# Fitting a nanobody to a HicB family antitoxin

How does a protein loop grip a surface that mixes oily side chains with polar backbone? Covering hydrophobic groups is usually favorable, but any polar group buried alongside them gives up water and needs a new hydrogen-bond partner. That is the problem posed by this site, formed from strands, a loop and a helix on a type II toxin-antitoxin system HicB family antitoxin from Oscillochloridaceae. All structures and binding effects described here are computed, and none is measured in a laboratory.

Target: MQLTAVFEQTDDGWYVAWIEEVPGAITQGATLDEARDNLQDALTLVIEARRELAAQEAQGRAVVREPFVLAA

Starting nanobody: QVQLQESGGGLVQAGGSLRLSCAASGRTDRLNTVGWFRKAPGKEREFVAAINLSDGSTYYADSVKGRFAFSRDNAKNTVYLQMNSLKPEDTAVYYCVAGFLYPPGITRSENYVYWGQGTQVTVSS

In silico complex, binder last:
Amino acid sequence: MQLTAVFEQTDDGWYVAWIEEVPGAITQGATLDEARDNLQDALTLVIEARRELAAQEAQGRAVVREPFVLAA
Amino acid sequence: QVQLQESGGGLVQAGGSLRLSCAASGRTDRLNTVGWFRKAPGKEREFVAAINLSDGSTYYADSVKGRFAFSRDNAKNTVYLQMNSLKPEDTAVYYCVAGFLYPPGITRSENYVYWGQGTQVTVSS
């Protein structure tokens, strides 16, 4: 399973970029390559923050955690 | 972890003013955007205002432009929203929000990872 990156050039010549499937993973760059690199960083930050929030919500409760992979 | 604490809500007559505060604590060094959304009964959550922490640029919903203004205290990790010329239509629960996003997505509530508990603002006619 893969995610979808979207890039759009704005009036000032910069690129805005986001991941369609992950709200909040939005960034920009002066070039397309910079926007691509920054998007990796933004996605990492959002995923890490959501994982931390989920762990915090489960604190003190009996839970089972396991990796889950979508079938191809 | 990041925690957001709002204060400054209350009851005020139309035409009056209030100042909301949002103090951020925890691992705040990676945050890029802080802002406010509001929720009135029977309405969806509505973008109010946001500030980009890296360059200080501010953004306002059209319904509040010219009446609401941001300021910030970097030493306290606190932003303020000065609300002037308040109208009954401004009555809502105001939520402080924060995330890692840049301006293109700042008006969409789903893009904000962190949310405060909300503070009630009531404007009487």

Numbering runs sequentially along each chain and follows no antibody scheme. The nanobody engages the target mainly through CDR3, its third binding loop, where all the mutations lie. Each mutant is built on and compared with the baseline, the best design so far.

## Phe100Pro/Tyr102His

The binder's Phe100 rests on Leu45, Val46 and Ala49 of the target helix, while Tyr102 lies against target strand residues Thr27 and Gln28. What happens with proline and histidine in their places?

Prediction: The mutant badly underperforms in silico, with no reliable placement on the target, and is dropped. Proline removes a broad hydrophobic ring and constrains the backbone, which could explain the loss, though histidine may contribute.

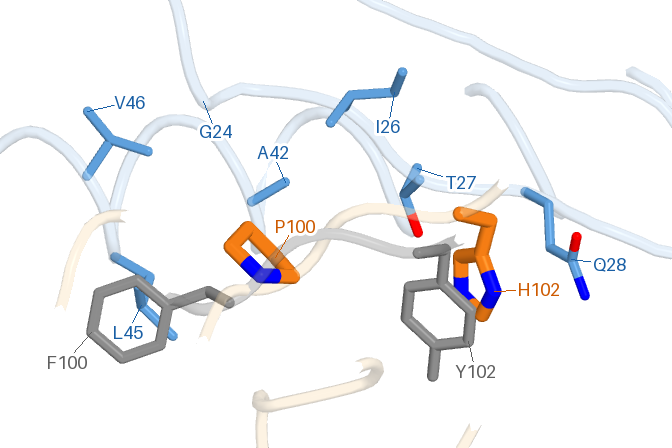
Phe100Pro/Tyr102His near target Thr27, Gln28, Leu45 and Val46, with old side chains gray, new ones orange and target residues blue. Dashes in these pictures mark polar contacts in a single prediction; the discussion ignores those that don't recur across predictions.

## Gly105Ile/Val113Pro

The binder's Gly105 only grazes target Ile26, and Val113 sits against target Ala49. How does the loop respond to isoleucine and proline?

Prediction: It is predicted to bind far more weakly, so the baseline stays. No convincing complex emerges. Both mutations restrict backbone freedom, and either might distort CDR3.

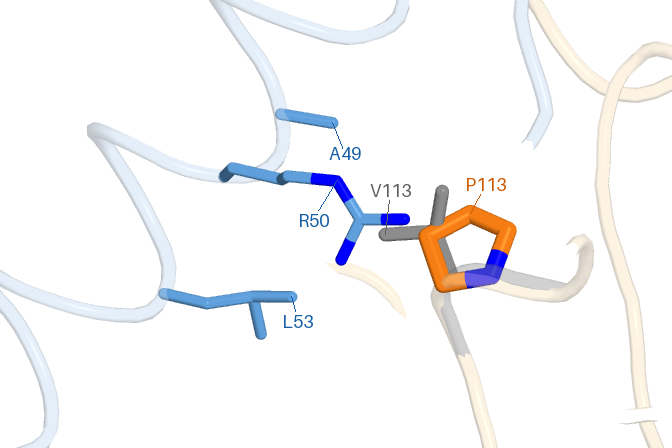
Val113Pro, overlaid on the earlier design's pose, beside target Ala49, Arg50 and Leu53.

## Tyr102Phe

The binder's Tyr102 contacts target Thr27 and Gln28. Does removing just its hydroxyl matter?

Prediction: Computed binding is essentially unchanged, and the starting design remains the baseline. Phenylalanine touches the same residues, suggesting that the hydroxyl adds little here.

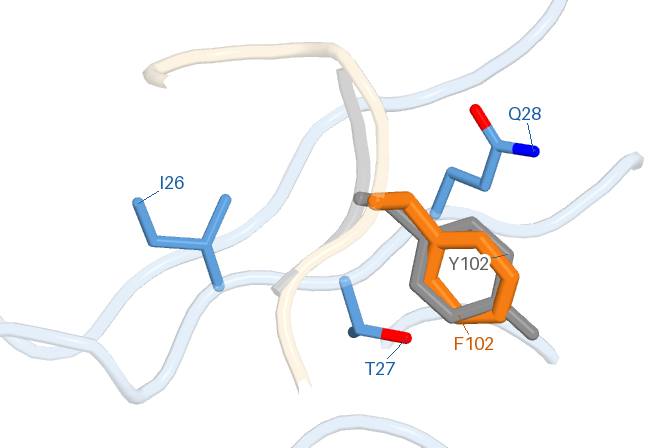
Tyr102Phe beside target Ile26, Thr27 and Gln28.

## Tyr102Phe/Pro104Met

While the binder's Tyr102 meets target Thr27 and Gln28, its Pro104 leans on Val16 in another target strand. What if phenylalanine at 102 comes with methionine at 104?

Prediction: This pair is predicted to bind much more tightly and becomes the baseline. Met104 reaches target Trp18 as well as Val16. Phe102 stays against Gln28 and forms a backbone-to-backbone hydrogen bond with Thr27, while the binder's Pro103 settles onto Val16 and Gln28.

Since Tyr102Phe alone is neutral, Pro104Met makes the difference, at least alongside Phe102. Its long, flexible side chain probably covers the hydrophobic patch better, and releasing proline's constraint may let its neighbors resettle.

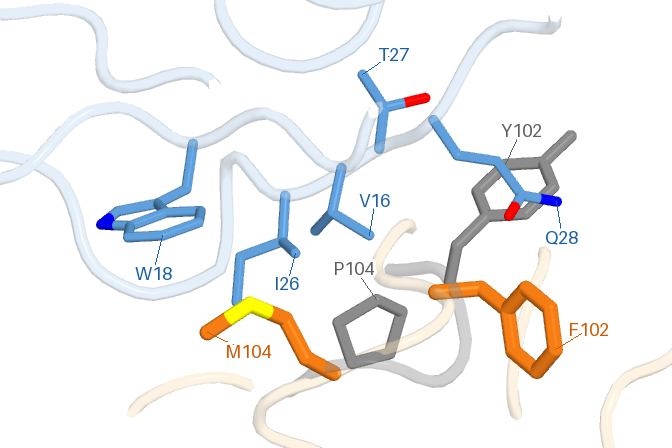
Tyr102Phe/Pro104Met with target Val16, Trp18, Thr27 and Gln28.

## Asn111Trp/Tyr112Gly

The binder's Asn111 nestles against Gly24 in the target loop and hydrogen-bonds to its backbone, whereas Tyr112 has no lasting target contact. What do tryptophan and glycine do here?

Prediction: Modelled binding falls steeply, no dependable pose remains, and neither mutation is kept. Tryptophan may be too large for asparagine's niche, and glycine may deprive CDR3 of internal support.

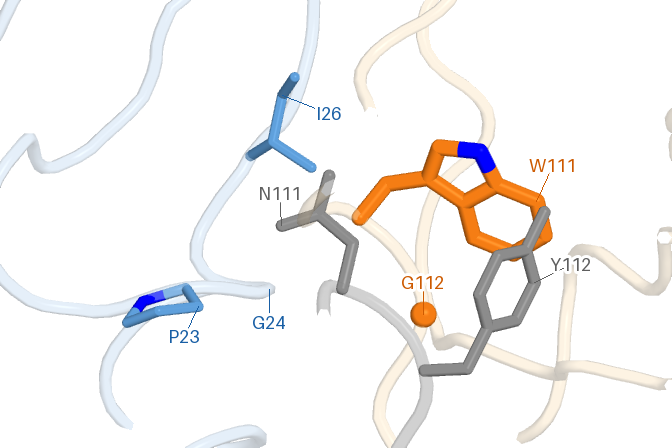
Asn111Trp/Tyr112Gly near target Pro23, Gly24 and Ile26.

## Phe102Gln/Met104Leu

The binder's Phe102 bonds to the backbone of target Thr27 and touches Gln28, and Met104 covers target Val16 and Trp18. How do polar glutamine and branched leucine compare?

Prediction: They underperform in silico and are set aside. Leu104 touches Val16, Trp18 and also target Ile26. Gln102 lies against Thr27 and Gln28, but its backbone bond moves to Ile26, and the binder's Pro103 loses its packing. The loop seems to shift along the strand, though either mutation could be responsible.

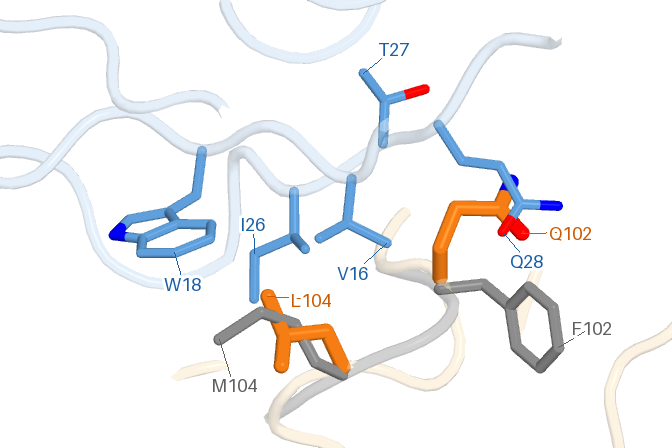
Phe102Gln/Met104Leu with target Val16, Trp18, Ile26, Thr27 and Gln28.

## Glu110Tyr/Asn111Leu

The binder's Glu110 touches target Pro23 and makes a backbone hydrogen bond to target Arg50, next to Asn111's bond with Gly24. What follows from the more hydrophobic tyrosine and leucine?

Prediction: Much weaker binding is expected, with no trustworthy pose, and the baseline holds. Leucine is close to asparagine in size but its side chain cannot hydrogen-bond. That is a plausible cause, although tyrosine's effect cannot be separated.

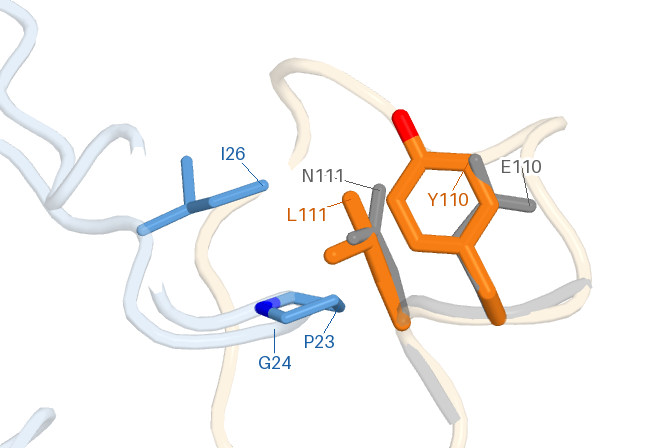
Glu110Tyr/Asn111Leu, superimposed on the earlier design's pose, near target Pro23, Gly24 and Ile26.

## Asn111Lys

Now the binder's Asn111, the partner of target Gly24, changes alone. Can lysine, also a hydrogen-bond donor, take its role?

Prediction: The mutant is predicted to bind far more weakly, cannot be placed with confidence, and is discarded. This isolates position 111 as sensitive. A short, neutral amide probably meets the target backbone in a way that a long, charged chain cannot.

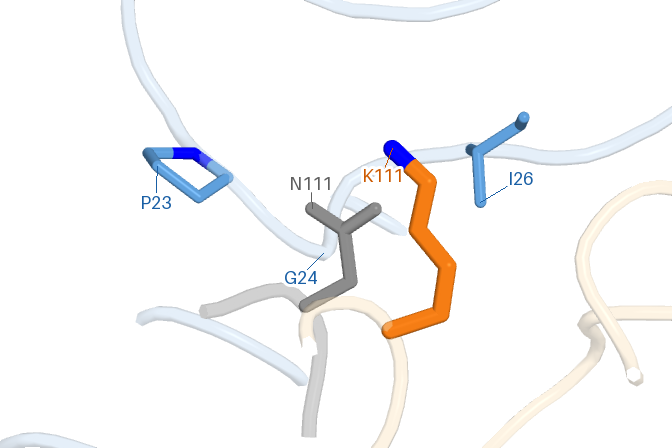
Asn111Lys beside target Pro23, Gly24 and Ile26.

## Pro103Leu/Met104Leu

The binder's Pro103 rests on target Val16 and Gln28, and Met104 on Val16 and Trp18. How does this patch receive a pair of leucines?

Prediction: The pair underperforms heavily in silico and is not retained. Leu104 again reaches Val16, Trp18 and Ile26, but Leu103 finds no stable contact. The binder's Phe102 now touches target Thr27 without the backbone bond. Losing proline's rigid bend may be to blame, although Leu104 could share the cost.

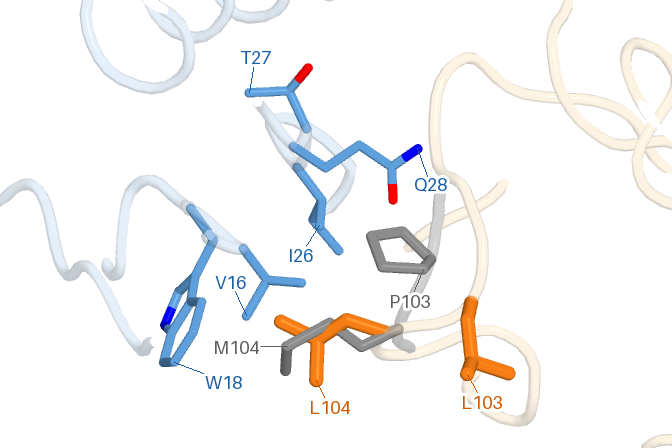
Pro103Leu/Met104Leu with target Val16, Trp18, Ile26 and Gln28.

## Phe102Arg

The binder's Phe102 meets polar target residues, Thr27 through the backbone and Gln28 through packing. Would arginine suit them?

Prediction: Computed binding is far weaker, so phenylalanine stays. Arg102 touches Thr27 but leaves Gln28, its backbone bond moves to target Ile26, and the binder's Pro103 loses target Val16. A flat, uncharged ring apparently seats this segment better, even among polar neighbors.

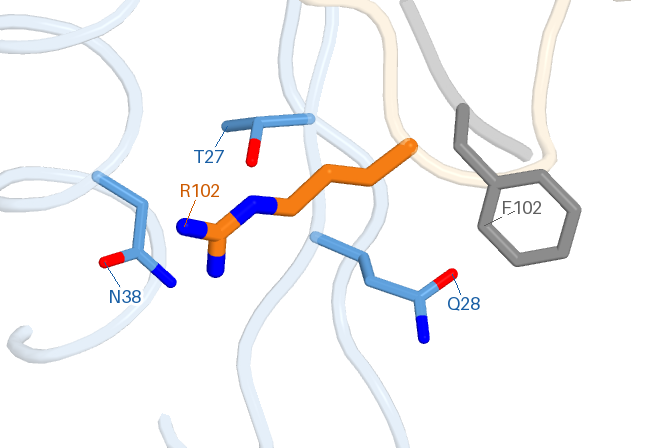
Phe102Arg near target Thr27, Gln28 and Asn38.

## Phe102Val/Glu110Arg

The binder's Phe102 engages target Thr27 and Gln28, while Glu110 engages target Pro23 and Arg50. What comes of shrinking the first and reversing the charge of the second?

Prediction: The mutant underperforms by a wide margin in silico and is dropped. Val102 touches Ile26, Thr27 and Gln28 without a backbone bond, and the binder's Pro103 loses its contacts. Arg110 keeps Pro23 but loses the bond to Arg50. Poorer seating on the strand and repulsion between the arginines are both possible causes.

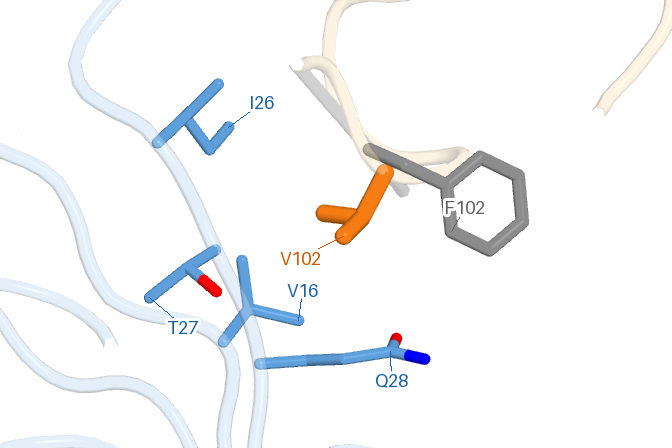
Phe102Val with target Val16, Ile26, Thr27 and Gln28.

## Phe102Tyr/Gly105Asp

The binder's Phe102 lies along target Thr27 and Gln28, and Gly105 brushes target Ile26. What if the hydroxyl returns and glycine becomes aspartate?

Prediction: This design is predicted to bind much more weakly, leaving the baseline in place. Tyr102 contacts Thr27 and Gln28 but bonds to the backbone of Ile26, which Asp105 hardly touches. The binder's Gln1 picks up target Gln56. Aspartate is a suspect, since it adds charge near an oily residue and removes glycine's flexibility. However, the hydroxyl's earlier neutrality may not hold beside Met104.

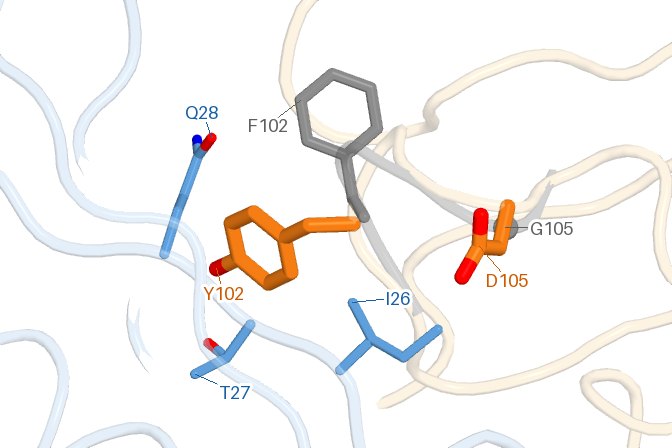
Phe102Tyr/Gly105Asp beside target Ile26, Thr27 and Gln28.

## Pro103Ser

The binder's Pro103 sits against target Val16 and Gln28. How does small, polar serine fare there?

Prediction: Serine underperforms in silico, and proline is kept. Ser103 makes no persistent target contact, and the binder's Phe102 loses its backbone bond to target Thr27, although Val113 gains contact with target Val46. Proline likely provides both packing surface and a bend that positions its neighbor.

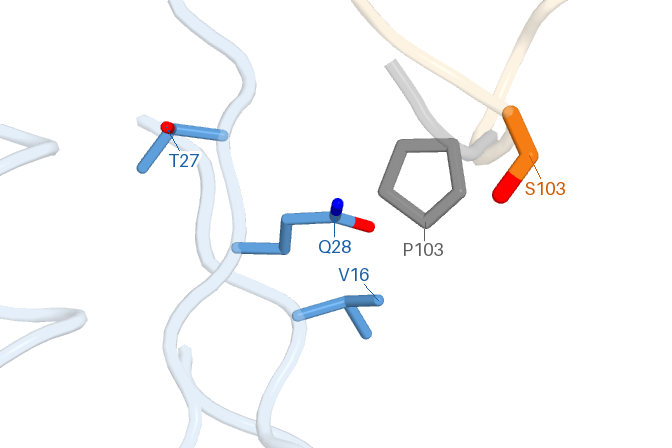
Pro103Ser near target Val16, Thr27 and Gln28.

## Pro103Asn

Asparagine offers a longer reach than serine. What happens when it replaces the binder's Pro103 against target Val16 and Gln28?

Prediction: The mutant is predicted to bind more weakly than the baseline and is not adopted. Asn103 has no steady partner, and the binder's Phe102 trades its backbone bond with target Thr27 for simple packing. That bond disappears with leucine, serine and asparagine alike, which points to proline's shape.

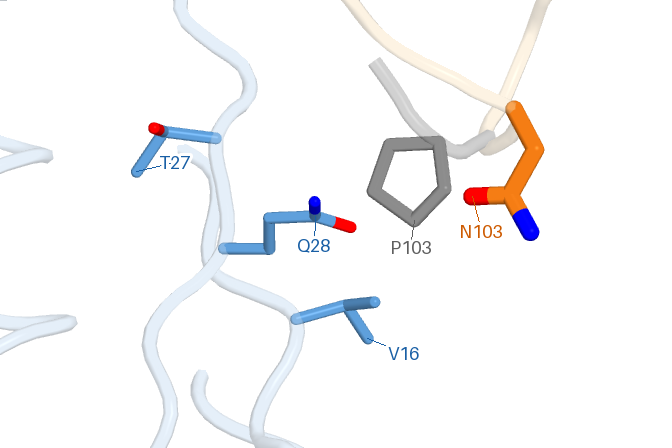
Pro103Asn near target Val16, Thr27 and Gln28.

## Asn111Asp/Val113Leu

The binder's Asn111 bonds to target Gly24, and Val113 lies against target Ala49 and Arg50. What do their close relatives, aspartate and leucine, bring?

Prediction: Expected binding drops sharply, no credible pose is found, and the baseline stands. Aspartate keeps asparagine's shape but swaps its hydrogen-bond donor for a negative charge, while leucine might crowd the helix. Either could account for the result.

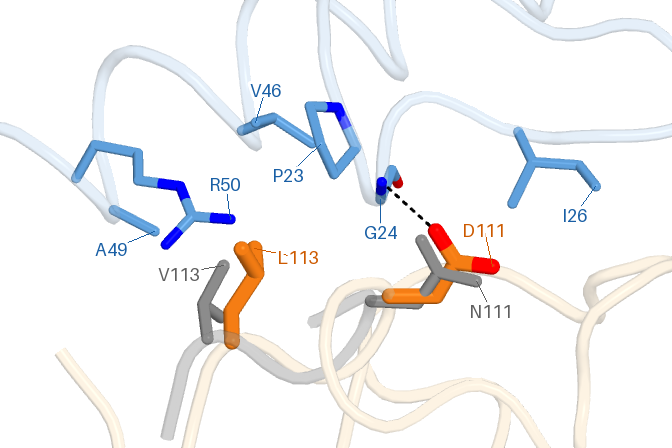
Asn111Asp/Val113Leu with target Pro23, Gly24, Val46, Ala49 and Arg50.

## Ile106Leu

The binder's Ile106 has no consistent contact with the target. Does it matter if it becomes its isomer, leucine?

Prediction: The mutant outperforms the baseline in silico and replaces it. Leu106 also lacks steady target contact, and the binder's Gln1 loses a backbone hydrogen bond to target Glu52. The contacts do not explain the gain, though moving the side chain's branch point might ease the loop into its bound shape.

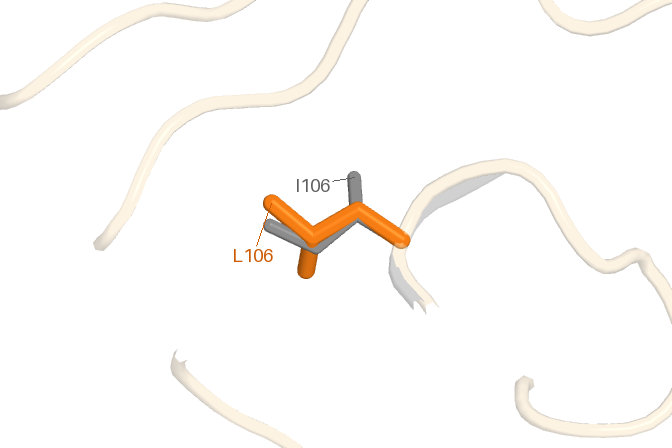
Ile106Leu, with no target residue near enough to be drawn.

## What does this target want from a binder?

The best design overall carries Tyr102Phe/Pro104Met/Ile106Leu. It is predicted to bind much more tightly than the starting nanobody, with a confidently modelled interface.

Final nanobody: QVQLQESGGGLVQAGGSLRLSCAASGRTDRLNTVGWFRKAPGKEREFVAAINLSDGSTYYADSVKGRFAFSRDNAKNTVYLQMNSLKPEDTAVYYCVAGFLFPMGLTRSENYVYWGQGTQVTVSS

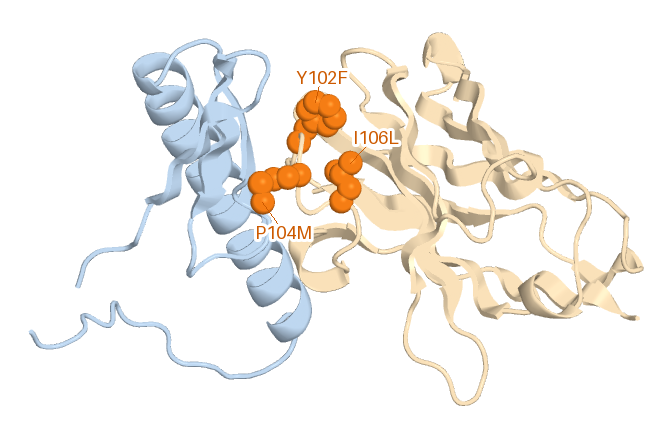
The whole final complex, with the target pale blue, the binder pale orange and side chains that differ from the start as orange spheres.

Along the target's strands, the predictions favor a hydrophobic segment with a particular bend. The binder's Leu101 covers Ile26, the uncharged ring of Phe102 meets Gln28, Pro103 fits against Val16 and Gln28, and flexible Met104 spans Val16 and Trp18. Just beyond the contact surface, leucine is preferred to isoleucine at binder position 106.

At the target's loop, they favor a short, neutral amide at binder position 111, bonded to the backbone of Gly24. The binder's Glu110 links target Pro23 and Arg50. On the helix, the binder's Phe100, Val113 and Tyr114 supply hydrophobic packing across Leu45, Val46, Ala49 and Leu53, and Arg30 in CDR1 forms a salt bridge with target Asp41. Of these binder residues, only Asn111 is mutated alone, so the needs of the others are less certain.

The predictions disfavor replacing the binder's Pro103 or Asn111, or putting arginine at 102. On the evidence of paired mutations only, they also argue against proline at 100 or 113, isoleucine or aspartate at 105, and a reversed charge at 110.